Mutations in a minibinder designed against an Amphi-Trp domain-containing protein

The binder covers a surface of the Amphi-Trp domain-containing protein formed by the last residues of the target chain, which include a short helix, and by a neighboring patch of helix, strand and loop from nearer the N terminus. The target sequence shown may be one domain of the full protein, and the binder is a helical miniprotein of 92 residues. All structures and binding effects described here are computed, not measured.

Target sequence: MNADTLQTELEDAGELMVTVEGIDKPLELHIHDTEIGSEKITLELVDGELVFDLDSVAAYWKHQHSLDDYGL

Starting binder sequence: QPPSSHFEAVSEIVKLLKSLGIPLELIREAVRGLEIINNYPIAVKLLEVLRTGSEKLFEELRRMMEAKGSEDYRRAWEVHKRVYEAVKRALQ

Here is the predicted structure of the unmutated complex.
Amino acid sequence: MNADTLQTELEDAGELMVTVEGIDKPLELHIHDTEIGSEKITLELVDGELVFDLDSVAAYWKHQHSLDDYGL
Amino acid sequence: QPPSSHFEAVSEIVKLLKSLGIPLELIREAVRGLEIINNYPIAVKLLEVLRTGSEKLFEELRRMMEAKGSEDYRRAWEVHKRVYEAVKRALQ
Repeated sequence: MNADTLQTELEDAGELMVTVEGIDKPLELHIHDTEIGSEKITLELVDGELVFDLDSVAAYWKHQHSLDDYGL
Repeated sequence: QPPSSHFEAVSEIVKLLKSLGIPLELIREAVRGLEIINNYPIAVKLLEVLRTGSEKLFEELRRMMEAKGSEDYRRAWEVHKRVYEAVKRALQ
């Protein structure tokens, strides 16, 4: 995965969904809790850090919300 | 304290607009545009503009959105202008 692309998408959305090889559930990256390095990503969790290889990122997408999610 | 996500920024915008009595249909239009472009810096800037009524920040928002150049940003900007004008009237 390209680090600059992922950083740009995360900065644009504030949050980003990713799939990571070897982790069954998609992870939610938040701009304030995520460090994207040249080789690895560090995600801050409630009780620790999750570090994984940038090359293990298989897909990403922006988290979309409906009008109902905003009470509209 | 800044919102931690696009969703939180837009939620704060909705809360503010409702508190000012902005028509629900205009709020829905604004949220649709914000969700289509899904751009956290722009949502945060809009929230700052609406909280302050600042013409300076509104001009900064215009430049940010024009730099993107897409039709979705242009359409969202037209709605943001209408929202800004409605908020300014409500704050008088």

In the starting model, the binder's first two helices surround target His65, Leu67, Tyr70 and Leu72, while binder Tyr40 and Pro41, in the third helix, lie against target Asp12. Each mutant is made from the best design so far, called the parent, and is compared with it. Mutations always refer to the binder.

1. Valine 10 to alanine, together with glutamate 35 to arginine, ranks worse than the parent. In the parent, Val10 of the first helix rests against target Tyr70. Glu35 of the second helix lies against target His65 and Tyr70, and hydrogen bonds to the backbone of the former and the side chain of the latter. The mutant cannot be placed reliably on the target, so its contacts are unknown. Alanine offers less nonpolar surface and arginine replaces a hydrogen bond acceptor with a donor, so either could be responsible.

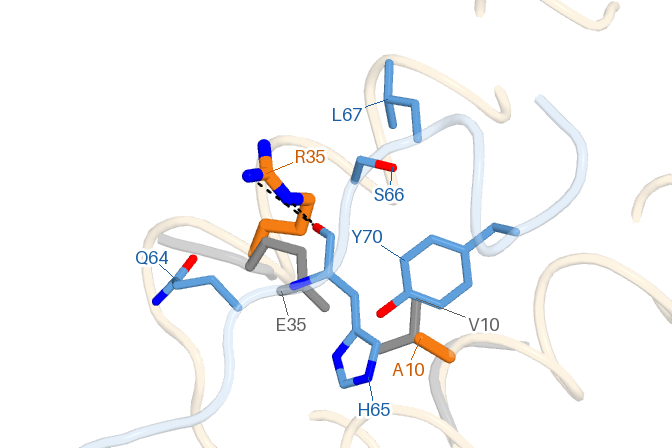
Glutamate 35 to arginine and valine 10 to alanine near target His65, Leu67 and Tyr70, with old side chains in gray, new ones in orange and target residues in blue. Dashes in these pictures mark polar contacts in a single prediction; only those that persist from model to model count as bonds in the text.

2. Valine 31 to isoleucine with glutamate 35 to phenylalanine is computed to be unfavorable. Binder Val31, in the second helix, normally sits among target Leu67, Tyr70 and Leu72. Isoleucine adds bulk to this cluster, and phenylalanine cannot form the side-chain hydrogen bonds of Glu35. Crowding and lost polar contacts are both plausible causes, but the modelled complex is too uncertain to distinguish them.

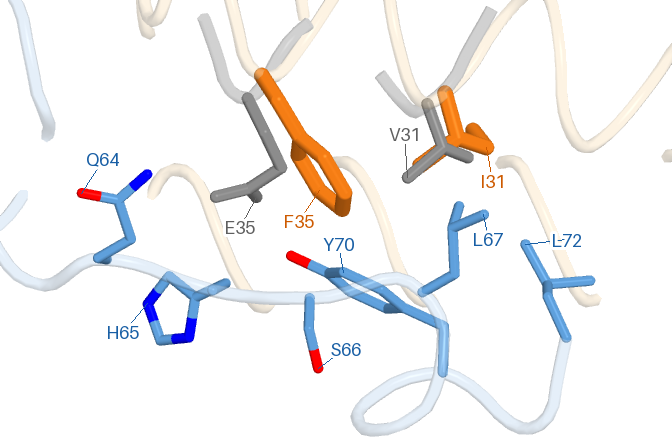
Glutamate 35 to phenylalanine and valine 31 to isoleucine, with target His65, Leu67, Tyr70 and Leu72.

3. Phenylalanine 7 to glutamine, combined with lysine 18 to tyrosine, is disfavored by the calculation. Both positions are in the binder's first helix, where Phe7 lies against target His65, Asp69 and Tyr70, and Lys18 hydrogen bonds to the backbone of target Gly71. No dependable binding geometry emerges for the mutant. Polar glutamine may be a poor substitute for a ring between aromatic neighbors, although its effect cannot be separated from that of the new tyrosine.

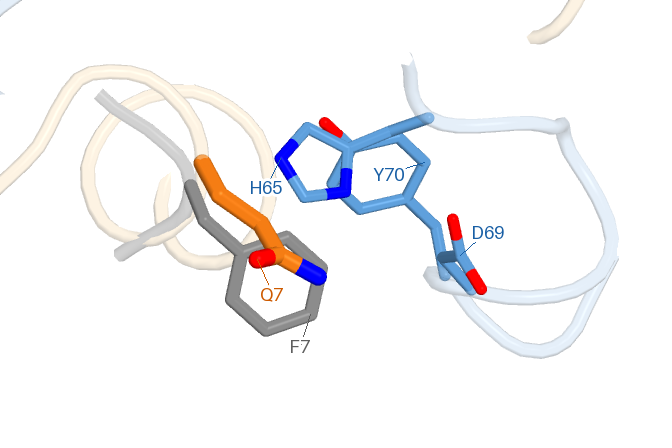
Phenylalanine 7 to glutamine beside target His65, Asp69 and Tyr70.

4. Glutamate 35 to asparagine, on its own, is predicted to be damaging. The placement of the binder again becomes uncertain, and here a single mutation accounts for it. Asparagine is shorter than glutamate and uncharged, which suggests that bridging target His65 and Tyr70 depends on the reach of the original side chain, its carboxylate, or both.

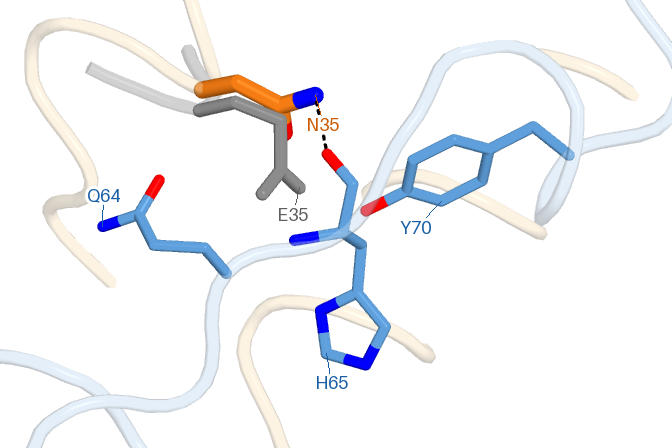
Glutamate 35 to asparagine, shown with target Gln64, His65 and Tyr70.

5. Valine 31 to alanine plus asparagine 38 to arginine ranks about level with the parent. Asn38, in the loop after the binder's second helix, originally leans on target Lys62. Arg38 forms a salt bridge with target Glu15 and a hydrogen bond to the backbone of target His63, and binder Pro2 gains contact with target His32. Meanwhile, Ala31 only grazes target Leu67 and Leu72, and target Tyr70 loses its packing against binder positions 11, 31 and 35. The polar gains may offset the looser packing, but neither mutation is tested alone. The parent is retained.

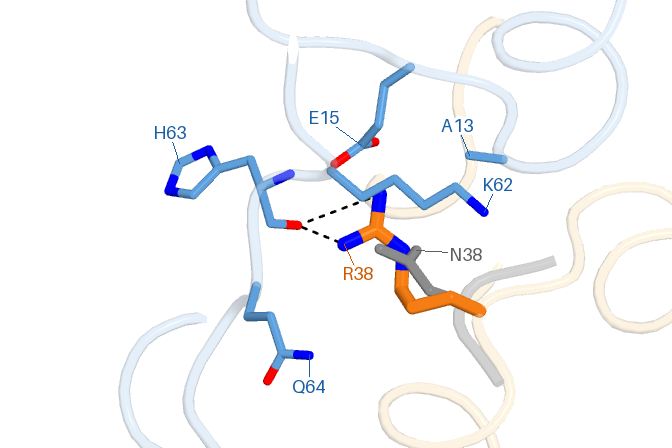
Asparagine 38 to arginine among target Glu15, Lys62 and His63.

6. Lysine 18 to leucine is predicted to be tolerated, with essentially no change in rank. The hydrogen bond to the backbone of target Gly71 disappears, and Leu18 finds no lasting contact in its place. That bond therefore seems to contribute little to predicted binding in this parent. The mutation is not carried forward.

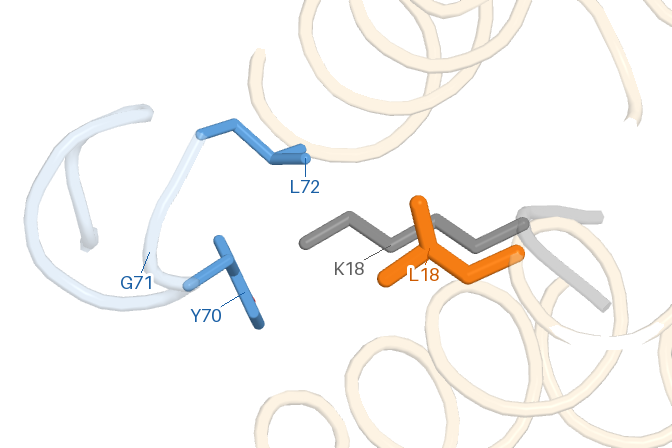
Lysine 18 to leucine near target Tyr70, Gly71 and Leu72.

7. Asparagine 38 to lysine ranks far better, and this mutant becomes the parent. Where asparagine only rests on target Lys62, Lys38 forms a salt bridge with target Glu15, hydrogen bonds to the backbone of target His63 and lies against target Ala13. The binder's N-terminal segment also engages: Pro2 meets target His32, Ser4 pairs backbone to backbone with target Ile31, and the His6 backbone hydrogen bonds to target Glu15. Binder Ser11 and Tyr40 give up their packing with target Tyr70 and Ala13, respectively.
A long, positive side chain appears to suit this site because it reaches both an acidic group and the backbone of a separate target segment. Arginine makes the same polar contacts in mutant 5 without a net gain, perhaps because Val31 is shortened there, or because lysine fits better.

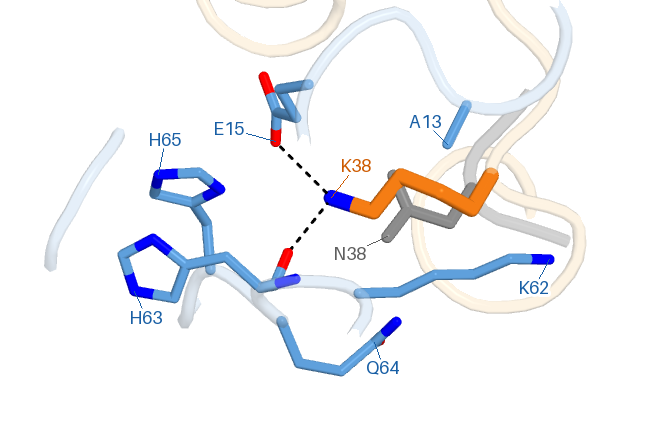
Asparagine 38 to lysine, with target Ala13, Glu15, Lys62 and His63.

8. The calculation strongly disfavors isoleucine 27 to methionine. This position in the binder's second helix touches target Leu72 with either side chain. Binder Arg28 gains packing with the same leucine, while binder His6 loses packing with target Glu15. These small shifts do not explain so large a penalty, although branched isoleucine may hold the local structure more firmly than flexible methionine.

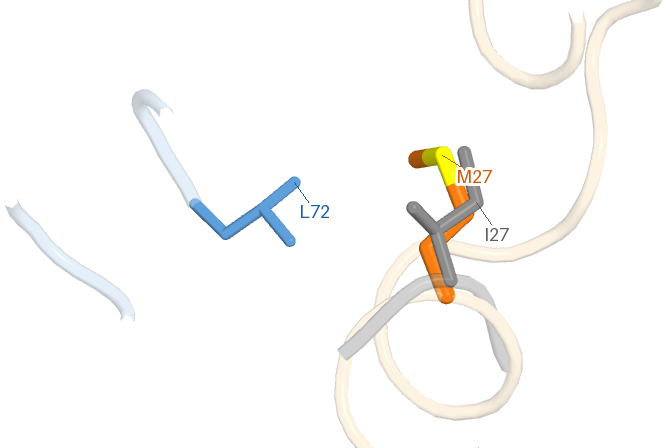
Isoleucine 27 to methionine next to target Leu72.

9. Glutamate 35 to aspartate is computed to be highly unfavorable. Asp35 still touches and hydrogen bonds to target Tyr70, but no longer reaches target His65. The binder's N-terminal segment also shifts. Pro2, Ser4 and His6 lose the contacts gained in mutant 7, while Pro3 and Ser4 meet target His32 and Ser5 hydrogen bonds to target Glu15. Because the charge is unchanged, the result suggests that the extra methylene of glutamate is needed to span His65 and Tyr70 on the target.

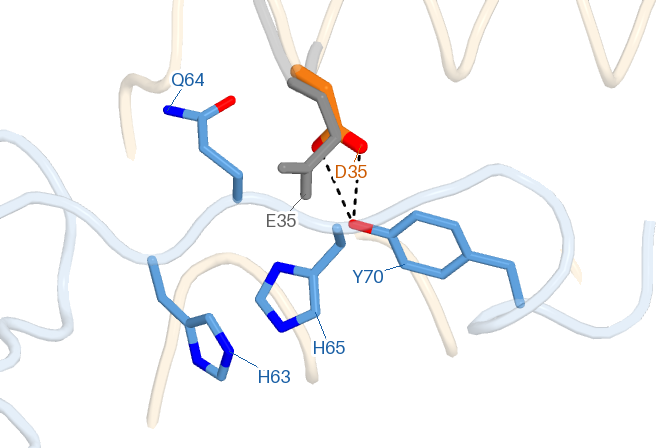
Glutamate 35 to aspartate, shown with target His65 and Tyr70.

10. Serine 5 to leucine together with valine 10 to leucine ranks much worse. Ser5, in the binder's N-terminal loop, rests on target His30, whereas Leu5 instead hydrogen bonds through its backbone to target Glu15. Leu10 stays against target Tyr70, which binder Val14 now also touches. Binder Ser4 trades its backbone pairing with target Ile31 for a hydrogen bond to target Glu15, and Pro2 leaves target His32. The added bulk may push the loop out of register, but the effect cannot be assigned to either leucine.

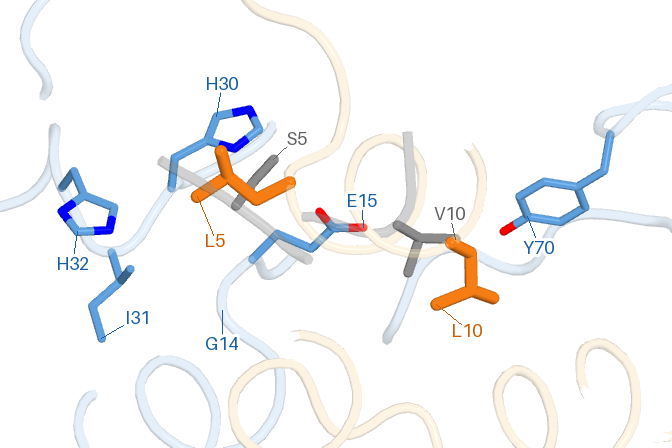
Serine 5 to leucine and valine 10 to leucine, with target Glu15, His30, Ile31 and Tyr70.

11. Phenylalanine 7 to isoleucine with glutamate 35 to proline is predicted to be severely damaging. In the parent, both residues contact target His65 and Tyr70, and the Phe7 backbone now also hydrogen bonds to target Glu15. The mutant has no well-defined position on the target. Isoleucine lacks the flat aromatic face, while proline removes the carboxylate and may distort the second helix, so both could contribute.

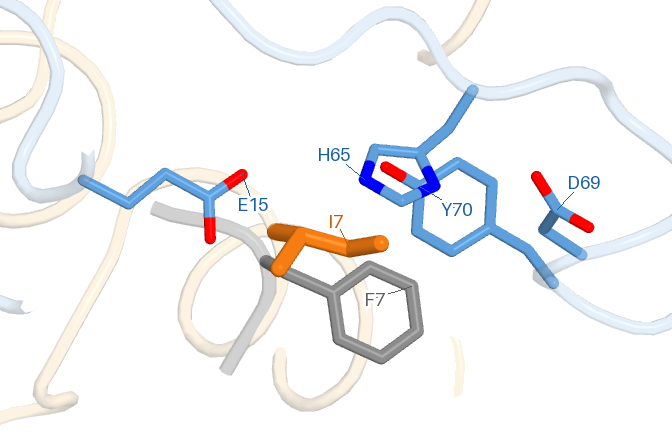
Phenylalanine 7 to isoleucine near target Glu15, His65, Asp69 and Tyr70.

12. Arginine 28 to glutamate ranks far below the parent. Arg28, in the binder's second helix, lies along target Leu67 and hydrogen bonds to the backbone of target Leu72. Glu28 touches both leucines but loses the hydrogen bond. Further away, binder Pro2, Ser4 and Ser5 lose contacts with target His32, Ile31 and His30, respectively, and new contacts, including a hydrogen bond from binder Lys38 to target His65, evidently do not compensate. Leu72 ends the target sequence shown, so a positive donor probably suits this spot better than a negative charge does.

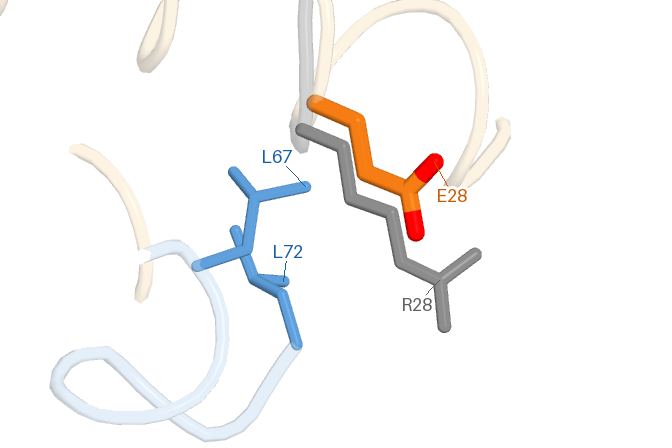
Arginine 28 to glutamate beside target Leu67 and Leu72.

13. Phenylalanine 7 to methionine, paired with arginine 28 to methionine, is disfavored. Met7 still touches target His65 and Tyr70, but loses target Asp69 and the backbone hydrogen bond to target Glu15. Met28 lies against target Leu67 and Leu72 without hydrogen bonding, and binder Pro2, Ser4 and His6 again lose the contacts gained in mutant 7. The milder penalty than in mutant 12 would fit a neutral residue being less disruptive than an acidic one at position 28, although the second mutation clouds the comparison.

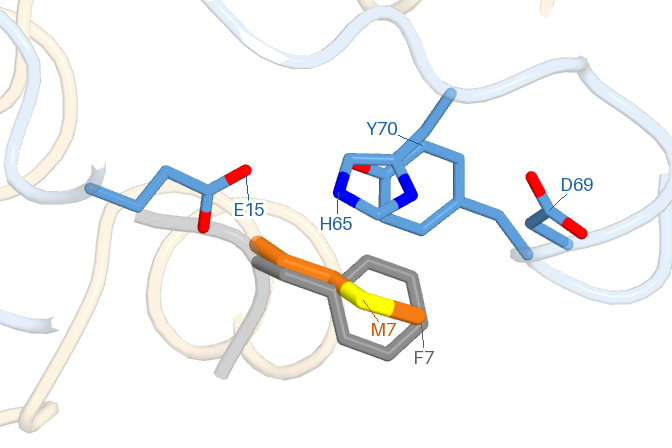
Phenylalanine 7 to methionine, with target Glu15, His65, Asp69 and Tyr70.

14. Serine 11 to aspartate with asparagine 39 to serine is computed to be favorable, and both mutations pass into the new parent. In the binder's first helix, Ser11 only brushes target Tyr70, whereas Asp11 sits against it, and binder Val14 joins that contact. In the loop before the third helix, Ser39 gives up the hydrogen bond from Asn39 to target Asp12 and keeps only a marginal contact. Fuller enclosure of the tyrosine may explain the gain, but neither mutation is isolated.

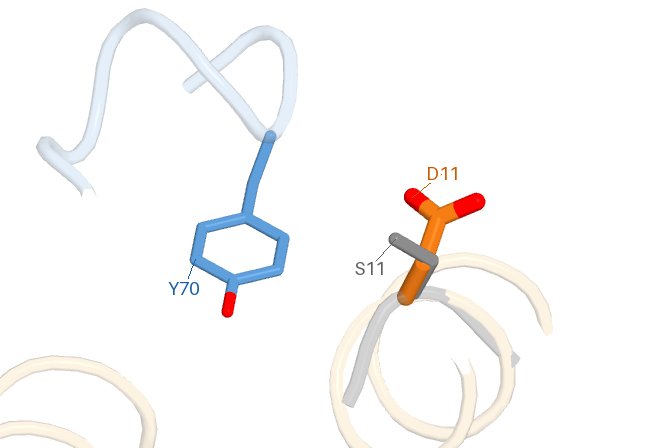
Serine 11 to aspartate next to target Tyr70.

15. Serine 4 to histidine is predicted to be neutral, and the parent stands. His4 preserves the backbone hydrogen bonds that Ser4 makes with target Ile31 and His32, and adds packing and a hydrogen bond with target Asp33. This loop position seems to act mainly through its backbone, since the extra contacts bring no clear benefit.

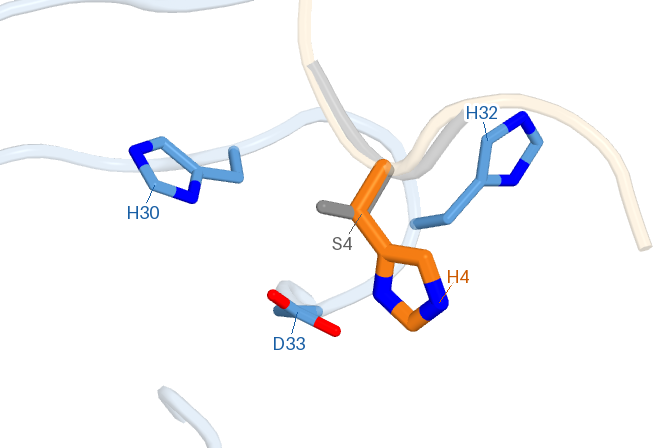
Serine 4 to histidine among target His30, His32 and Asp33.

16. Lysine 18 to arginine plus methionine 65 to tyrosine is predicted to be advantageous, and the mutant replaces the parent. Arg18 keeps the hydrogen bond to the backbone of target Gly71. Position 65, in the binder's fourth helix, has no persistent target contact as either residue, and binder Val14 loses its contact with target Tyr70. The contacts do not account for the improvement, which could arise at either position, possibly through the binder's own fold.

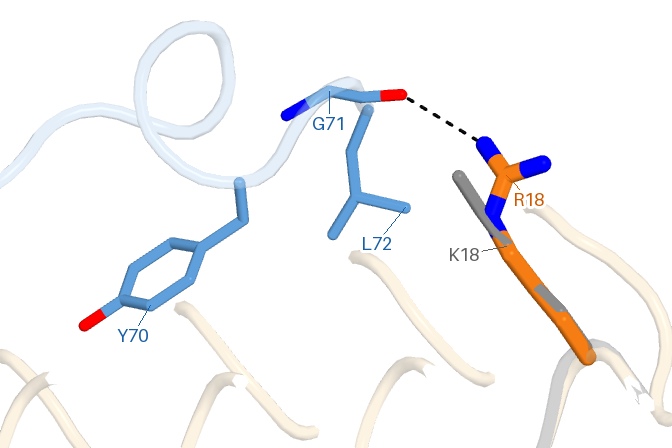
Lysine 18 to arginine near target Tyr70, Gly71 and Leu72.

17. Valine 10 to alanine with glutamate 35 to asparagine is strongly disfavored by the calculation. Ala10 still touches target Tyr70. Asn35 hydrogen bonds to target Gln64 and to the backbone of target His65, but loses its packing on His65 and all contact with Tyr70. Elsewhere, binder Ser4 loses its backbone bond to target His32, and binder Lys38 and Pro41 part from target Lys62 and Asp12, while Ser5, Val14 and Tyr40 pick up contacts. Mutant 4 makes Asn35 a likely contributor, although Ala10 may add to the penalty.

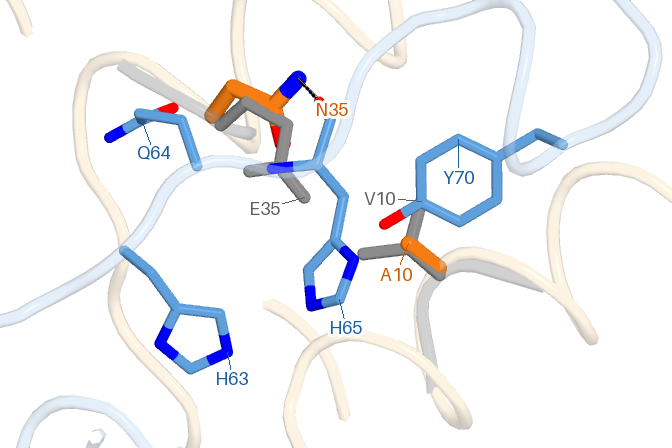
Glutamate 35 to asparagine and valine 10 to alanine, with target Gln64, His65 and Tyr70.

The best design overall is mutant 16, which ranks far better than the starting binder and has a confidently predicted interface. It carries serine 11 to aspartate, lysine 18 to arginine, asparagine 38 to lysine, asparagine 39 to serine and methionine 65 to tyrosine.

Final binder sequence: QPPSSHFEAVDEIVKLLRSLGIPLELIREAVRGLEIIKSYPIAVKLLEVLRTGSEKLFEELRRMYEAKGSEDYRRAWEVHKRVYEAVKRALQ

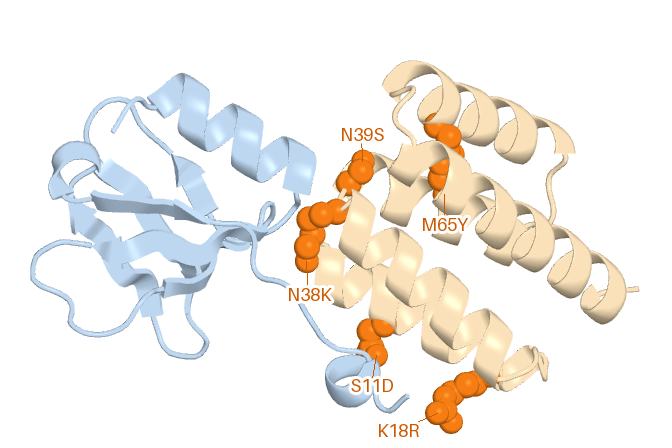
The final complex, with the target in pale blue, the binder in pale orange and the side chains that differ from the start as orange spheres.

The predictions favor a binder that encloses the target's C-terminal segment while also engaging the patch around target Glu15. Lysine at binder position 38, which links target Glu15 to the backbone of target His63, gives the only large gain traced to a single mutation. Glutamate at position 35 spans target His65 and Tyr70, and every mutant that replaces it ranks worse, even with aspartate. Around target Leu67, Tyr70 and Leu72, the favored binder side chains are isoleucine at 27 and a positive hydrogen bond donor, arginine, at 28. Aromatic Phe7 and compact Val10 and Val31 complete this cluster, although they are only tested in pairs with other mutations.

The favored designs also keep the binder's N-terminal loop paired with the backbone of target Ile31 and His32, and binder Tyr40 and Pro41 against target Asp12. Positions 4 and 18 accept some variation, while Asp11, Ser39, Arg18 and Tyr65 in the binder are supported only as the pairs in which they appear. The calculations argue against shortening Glu35, placing an acid at position 28, exchanging Ile27 for methionine, or enlarging positions 5 and 10 together.